The target is addiction module antidote protein, HigA family.

Target sequence: MLKRNLPPVHPGEILREDYINEHNLTITEVAEGLGIARANLSAIVNGRAGISPEMAVKLAEAFGNTPQFWGNLQKNYELWHAERTVNRSKIRHFWEEWKSVQPT

Starting nanobody (VHH), numbered sequentially along the chain: QVQLQESGGGLVQAGGSLRLSCTYSGQRRGNPVMGWFRQAPGKERETVATIFRSSGYTQYADAVKGRFTISRDNAKDTVYLEMNSLKPEDTAVYYCASGGDPDFNPESANWGQGTQVTVSS

Structure prediction before any mutation:
């Protein structure tokens, strides 16, 4: 049954809800403050685009946290989805130890 | 200025449960994250769990995963820590905190006064 395999929150939702809307900022004024087009920020906060490393640096500067915080949110989101979509059945295993460990 | 008030601490037997509450008041700007920390005698303060108030995104210390649940009720400006399957090792003063991200800079975070949790064997 479905338990702990729910997708992580999209990083754009955290940006939208916890940093922008909670503080009564607008998409327009945040995009201006970041030096980016409003459409680009809108795509991120609506989950249509991810947070690039360059954007992680800008967000960290703007909101006083770290680029690693934003980058890790994005990385975890992308890895969760990749693990569910990549077909691993035909991927070659290159290391002997990777193939298996014999039970005793 | 953010003010935090913890409640719900006490004495409980091992295996028991307890719910901590933290009410939040004052300026929210720059403080989207609430968290619970704990400090046992002779040890450094450590993170227990954090939650983003608006999105509800949570993180937990490995030692409490599966046993503790952080939640919030934004209508009451309150954050909770449900503690189940308590162990003597969970004995500590539990602090509520607010800050800008889950890694909380202790010098810039806002802290409550703490509530004692004691787990007897």
């Amino acid at each position: 049954m479905l338990k702990r395999n729910l997708p992580p929150v999209h990083p754009g939702e955290i940006l939208r809800e916890d940093y922008i809307n909670e503080h009564n900022l607008t998409i327009t004024e945040v995009a201006e403050g970041l030096g980016i087009a409003r459409a680009n920020l809108s795509a991120i906060v609506n989950g249509r685009a991810g947070i690039s490393p360059e954007m992680a640096v800008k967000l960290a500067e703007a909101f006083g946290n770290t680029p690693q915080f934003w980058g890790n949110l994005q990385k975890n989101y992308e890895l969760w989805h990749a693990e569910r979509t990549v077909n691993r059945s035909k991927i070659r295993h290159f290391w002997e130890e990777w193939k298996s460990v014999q039970p005793t | 200025q953010v003010q935090l008030q913890e409640s719900g601490g006490g004495l409980v037997q091992a295996g028991g449960s307890l719910r901590l509450s933290c009410t939040y008041s004052g300026q929210r700007r720059g403080n989207p994250v609430m968290g619970w920390f704990r400090q046992a005698p002779g040890k450094e303060r450590e993170t227990v769990a954090t939650i983003f108030r608006s999105s509800g995104y949570t993180q937990y210390a490995d030692a409490v995963k599966g046993r503790f649940t952080i939640s919030r009720d934004n209508a009451k400006d309150t954050v909770y820590l449900e503690m189940n399957s308590l162990k003597p090792e969970d004995t500590a003063v539990y602090y509520c905190a607010s800050g800008g991200d889950p890694d909380f800079n202790p010098e810039s975070a806002n802290w409550g006064q703490g509530t004692q949790v004691t787990v007897s064997s």

All structures and binding outcomes here are computational predictions, and none has been measured.

## Round 1: N31R

The swap N31R, in the binder's CDR1, scores level with the starting design, which remains the baseline. Asparagine only grazes target H23, and arginine does the same. The longer, positively charged side chain appears to find no new partner.

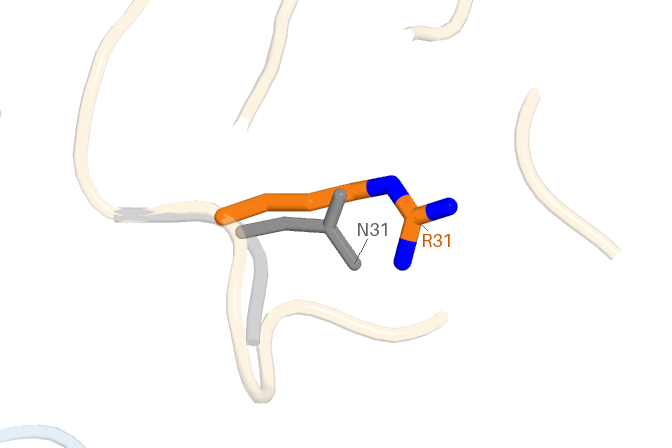
N31R, with the old side chain gray and the new one orange; target residues, blue in close-ups, are too distant to be drawn here. The close-ups each come from a single predicted structure, whose polar contacts are dashed; the text goes by what most predictions agree on, which may be fewer bonds.

## Round 2: R29Q

With R29Q in CDR1, computed binding is essentially unchanged, and the swap is not kept. Glutamine rests against target H23, which arginine only brushes, but the closer contact brings no clear benefit.

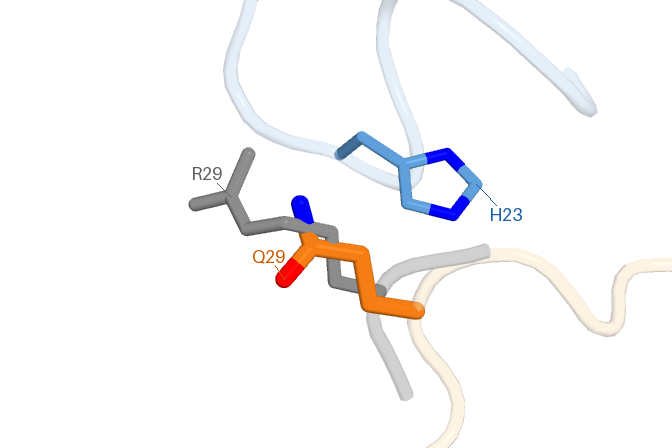
R29Q beside target H23.

## Round 3: F52P and S55D

The CDR2 pair F52P and S55D is disfavored by the calculation. In the baseline, binder F52 nestles among target I14, D18, Y19 and F69, while binder S55 touches I14 and hydrogen-bonds to D18 through both backbone and side chain.

The variant has no reliable pose, so the explanation is an inference. Proline removes the aromatic ring and restricts the backbone, and aspartate puts a negative charge beside target D18. Either could be responsible, and both are dropped.

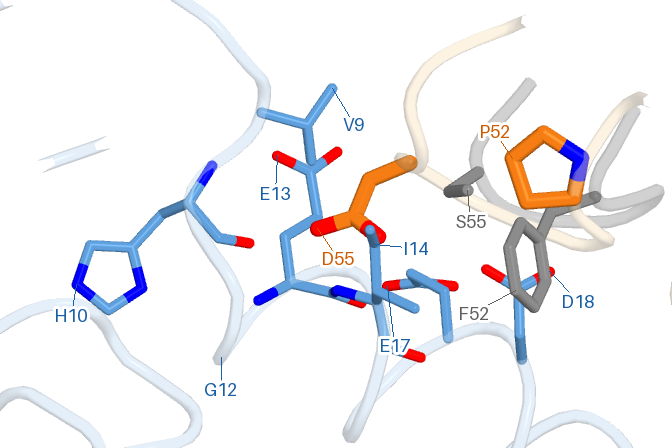
F52P and S55D laid onto the baseline pose, with target residues including V9, I14, E17 and D18.

## Round 4: F52E

F52E, alone in CDR2, scores below the baseline and is discarded. The model cannot place this variant with confidence. Glutamate probably suits the site poorly because it brings a charge to the nonpolar surface of target I14 and F69, close to the like charge of D18.

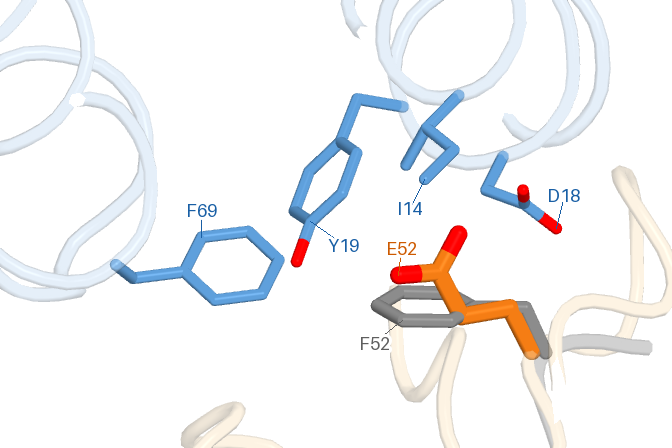
F52E overlaid on the baseline pose, among target I14, D18, Y19 and F69.

## Round 5: S55Y

Computed binding goes down with S55Y in CDR2, so serine stays. Its small side chain fits against target I14 and hydrogen-bonds to D18. No dependable pose emerges with tyrosine, but a likely explanation is that the ring is too bulky for a spot where the binder's backbone comes so close to the target.

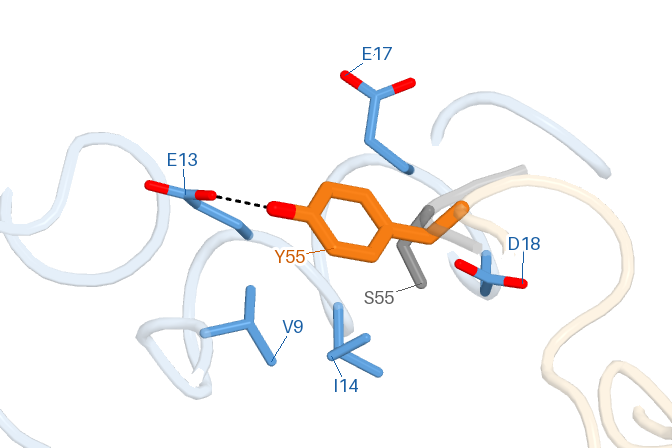
S55Y with target V9, E13, I14, E17 and D18.

## Round 6: G30L

The CDR1 swap G30L is inferior by the score and is not retained. Binder G30 makes a backbone hydrogen bond to target H23, while the contacts of leucine are uncertain. Glycine allows backbone shapes that other residues resist, so leucine may distort the loop or simply lack room.

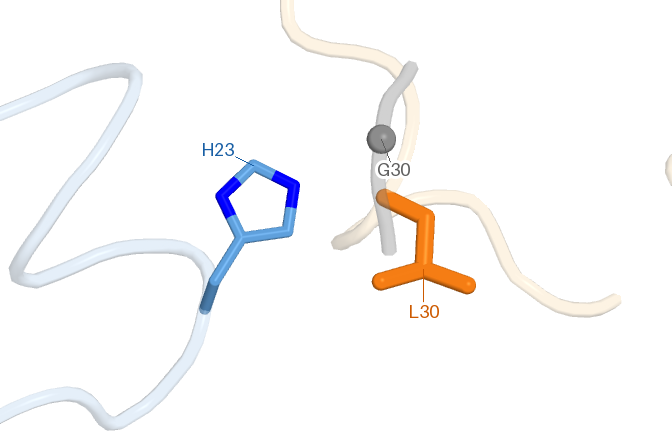
G30L placed on the baseline pose, next to target H23.

## Round 7: R29I and G100N

Together, R29I in CDR1 and G100N in CDR3 are favored by the calculation and form the new baseline. Isoleucine sits against target H23, where arginine makes only glancing contact. Binder N100 keeps glycine's backbone hydrogen bond to target Y19 and adds hydrogen bonds to the backbone of target F63 and G64.

An amide can both donate and accept hydrogen bonds, which suits the backbone groups available where a helix gives way to a loop. That is a plausible source of the gain, though the round does not separate the swaps.

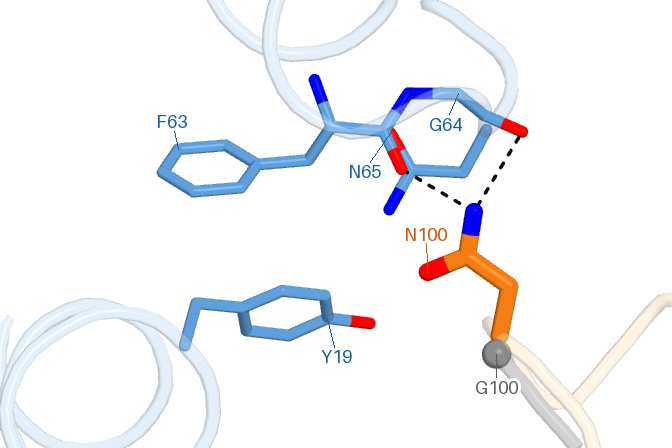
G100N with target Y19, F63, G64 and N65.

## Round 8: V33M and F52Y

V33M in CDR1 combined with F52Y in CDR2 scores far below the baseline, and neither is kept. Binder V33 only skims target Y19, whereas F52 lies against target I14, D18, Y19 and F69. The variant's placement is unreliable. Tyrosine may push a hydroxyl into a snug, largely nonpolar site, or the longer methionine may crowd its surroundings.

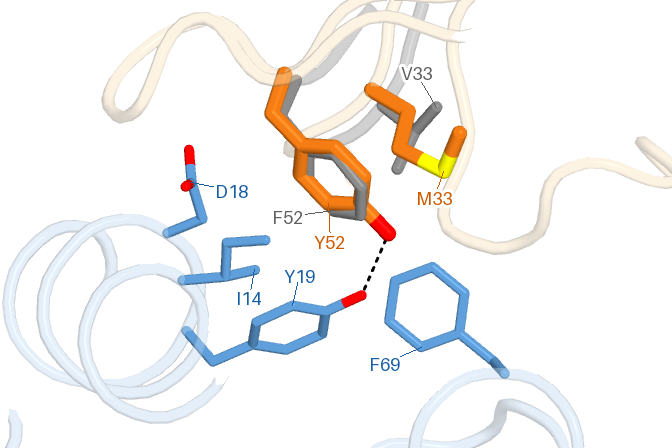
V33M and F52Y near target I14, D18, Y19 and F69.

## Round 9: R53Y and P102G

With R53Y in CDR2 and P102G in CDR3, computed binding goes down sharply, and the baseline stands. Binder R53 forms a salt bridge with target E22, and binder P102 leans on target F69. Tyrosine cannot supply the positive charge, while glycine gives up proline's nonpolar ring and rigidity. Both losses could matter, but there is no trustworthy pose to show their effects.

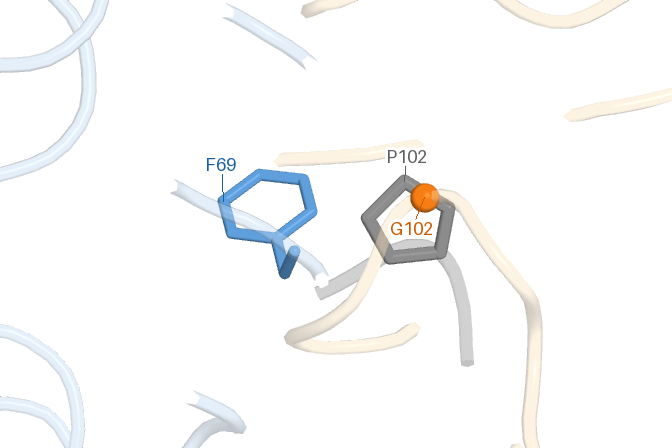
P102G beside target F69.

## Round 10: N100D and P102S

The calculation strongly disfavors the CDR3 pair N100D and P102S, which is set aside. The new contacts cannot be modelled confidently. Unlike asparagine, a charged aspartate side chain cannot donate hydrogen bonds, so it may lose the links to the backbone of target F63 and G64. Serine, meanwhile, offers target F69 less nonpolar surface than proline does.

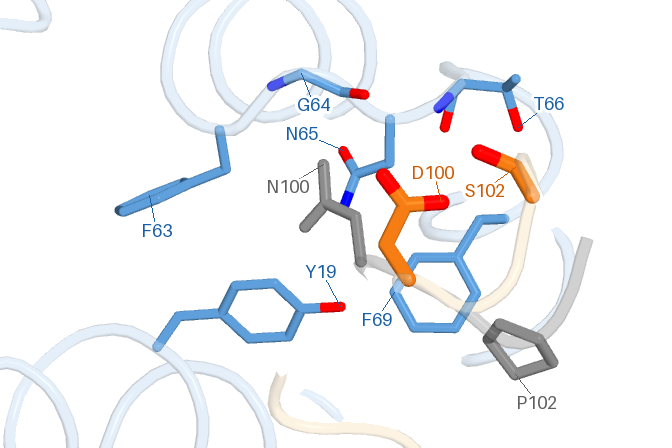
N100D and P102S laid onto the baseline pose, with target Y19, F63, G64, N65, T66 and F69.

## Round 11: S54D and Y57F

S54D with Y57F, both in CDR2, is far inferior by the score and is not carried forward. Binder S54 lies against target E17 and D18 and hydrogen-bonds to D18 and E22. Binder Y57 covers target V9, I14 and L73.

Repulsion between the new aspartate and that acidic cluster seems the likelier problem, since phenylalanine retains an aromatic ring. However, the pose is uncertain, and a role for the lost tyrosine hydroxyl cannot be excluded.

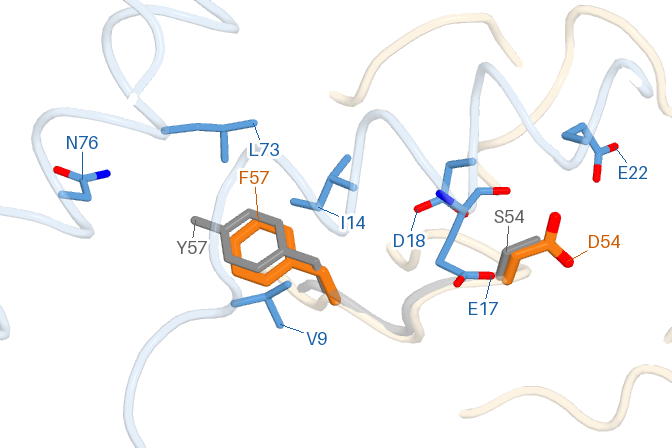
S54D and Y57F with target residues including V9, I14, E17, D18, E22 and L73.

## Round 12: S55R

S55R in CDR2 scores far below the baseline, so serine is again retained. The swap removes the hydroxyl that bonds to target D18, and the variant yields no convincing pose. Arginine might seem a natural partner for an aspartate, but this result and S55Y suggest that size matters more than charge at binder position 55.

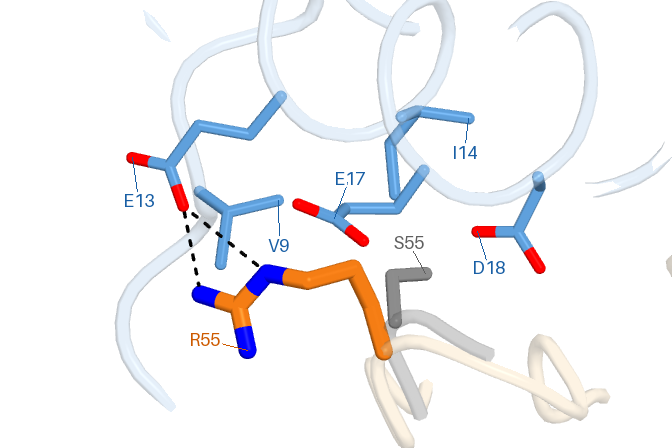
S55R with target V9, E13, I14, E17 and D18.

## Round 13: P102L

Computed binding goes up with P102L in CDR3, and the swap joins the baseline. Proline contacts target F69, yet leucine has no consistent target contact, so its own interactions do not explain the gain.

Elsewhere, binder F52 trades target Y19 for L73, binder Y57 reaches target P8, and binder N100 gains a side-chain hydrogen bond to target Y19. Releasing proline's backbone constraint may let the interface settle differently.

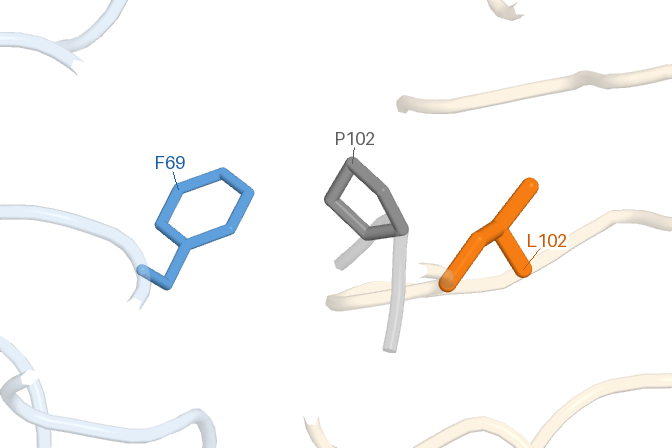
P102L beside target F69.

## Round 14: V33I and N105R

The combination of V33I in CDR1 and N105R in CDR3 is superior by the score and becomes the baseline. Valine has no stable target contact at this stage, while the slightly larger isoleucine reaches target F69. Binder N105 grazes target G64 and T66, and its arginine replacement finds no steady partner here.

Binder L102 now also meets target F69, and binder N100 adds a backbone hydrogen bond to target N65. Binder F52 loses target L73, binder F104 loses target T66, and the side-chain bond from N100 to target Y19 disappears. Fuller nonpolar coverage of F69 may outweigh these losses, although neither swap is tested alone.

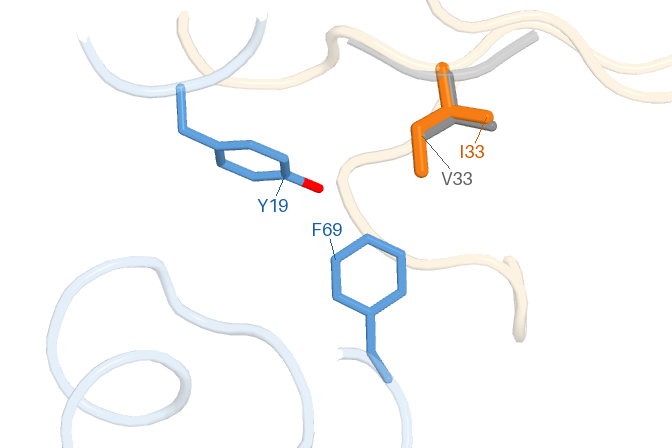
V33I with target Y19 and F69.

## Round 15: P32V and Y57L

P32V in CDR1 plus Y57L in CDR2 is disfavored by the calculation, leaving the baseline in place. Valine preserves proline's contacts with target D18 and Y19. Leucine still touches target V9 and I14 but misses P8. Binder I29 also loses target H23, and binder S54 shifts its packing from target E17 to E22. The cost may come from leucine's shorter reach, a less rigid CDR1, or both.

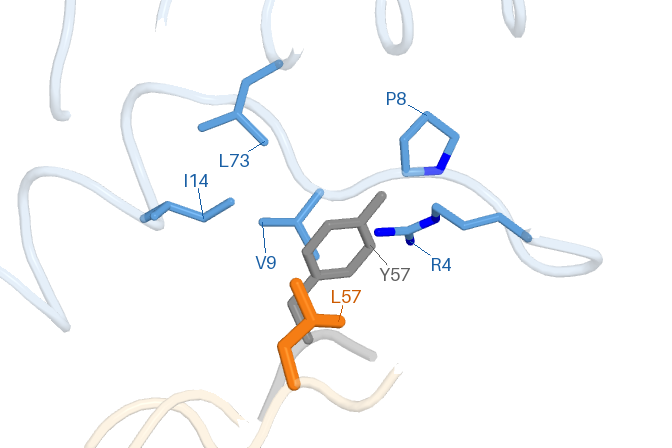
Y57L with target R4, P8, V9, I14 and L73.

## Round 16: N100R

The CDR3 swap N100R scores on a par with the baseline, which keeps asparagine. Arginine preserves the backbone hydrogen bonds to target Y19 and N65 and still bonds to the backbone of G64. It loses the bond to target F63 but lies against G64, perhaps an even exchange.

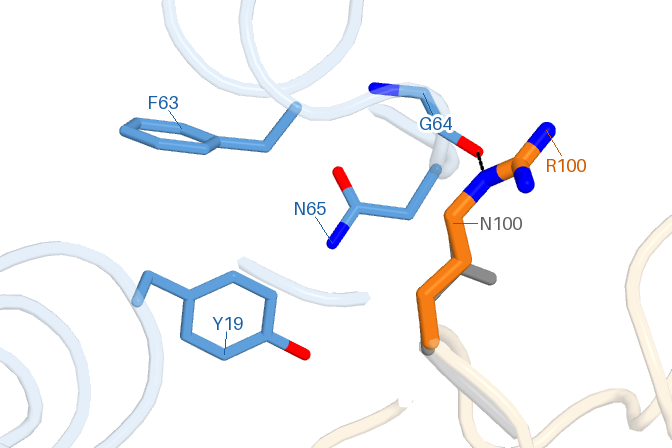
N100R with target Y19, F63, G64 and N65.

## Round 17: S54K and S55A

S54K and S55A, neighbors in CDR2, together score above the baseline and are adopted. Lysine stays against target E17 and D18, alanine contacts target I14, and both keep their backbone hydrogen bonds to D18. The serines' side-chain bonds to target E22 and D18 are gone, so they appear dispensable in this combination.

Lysine plausibly complements the acidic surface, although it forms no modelled salt bridge, and alanine is small enough for the tight spot beside I14. Their separate contributions are unknown.

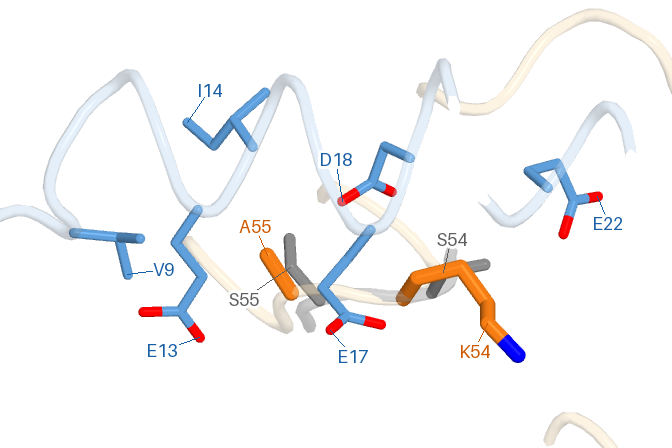
S54K and S55A with target V9, E13, I14, E17, D18 and E22.

## Round 18: P32Y

With P32Y in CDR1, computed binding goes down, and proline stays. Tyrosine keeps the contacts with target D18 and Y19 and both touches and hydrogen-bonds to H23, while binder F52 regains target L73. These added contacts do not explain the decline. As in round 15, proline may be helping to hold the loop's shape.

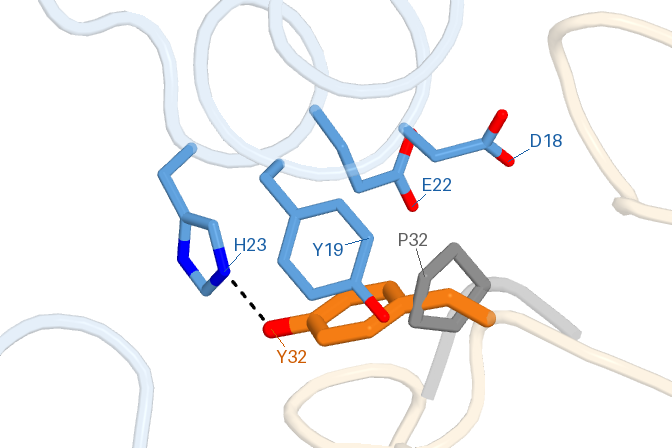
P32Y with target D18, Y19, E22 and H23.

## The resulting design

The best design is the baseline from round 17, carrying R29I, V33I, S54K, S55A, G100N, P102L and N105R. It scores far above the starting nanobody, and its interface is predicted with confidence.

Final sequence: QVQLQESGGGLVQAGGSLRLSCTYSGQRIGNPIMGWFRQAPGKERETVATIFRKAGYTQYADAVKGRFTISRDNAKDTVYLEMNSLKPEDTAVYYCASGNDLDFRPESANWGQGTQVTVSS

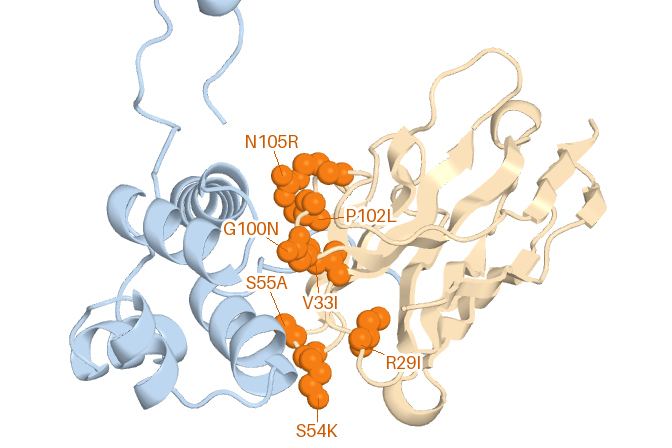
The final complex, with the target pale blue, the binder pale orange and side chains that differ from the start as orange spheres.

## What this target wants from a binder

The predictions favor nonpolar coverage of target P8, V9, I14 and F69, supplied by the binder's aromatic F52 and Y57 and aliphatic I33 and L102. Proline is preferred at binder position 32, against target D18 and Y19.

Along the acidic helix bearing target E17, D18 and E22, they favor a close CDR2 backbone that hydrogen-bonds to D18, with positive side chains at binder positions 53 and 54 and a small one at 55. At target F63 to T66, they favor hydrogen bonds to the backbone, made in the final model by binder N100, D101 and R105. Position 100 accepts asparagine or arginine, both hydrogen-bond donors.

The calculation argues against bulk at binder position 55, leucine at 30, tyrosine at 32 and glutamate at 52. On the weaker evidence of paired swaps, it also disfavors aspartate at 54, 55 or 100, glycine or serine at 102, and the other tested replacements of F52, R53 and Y57.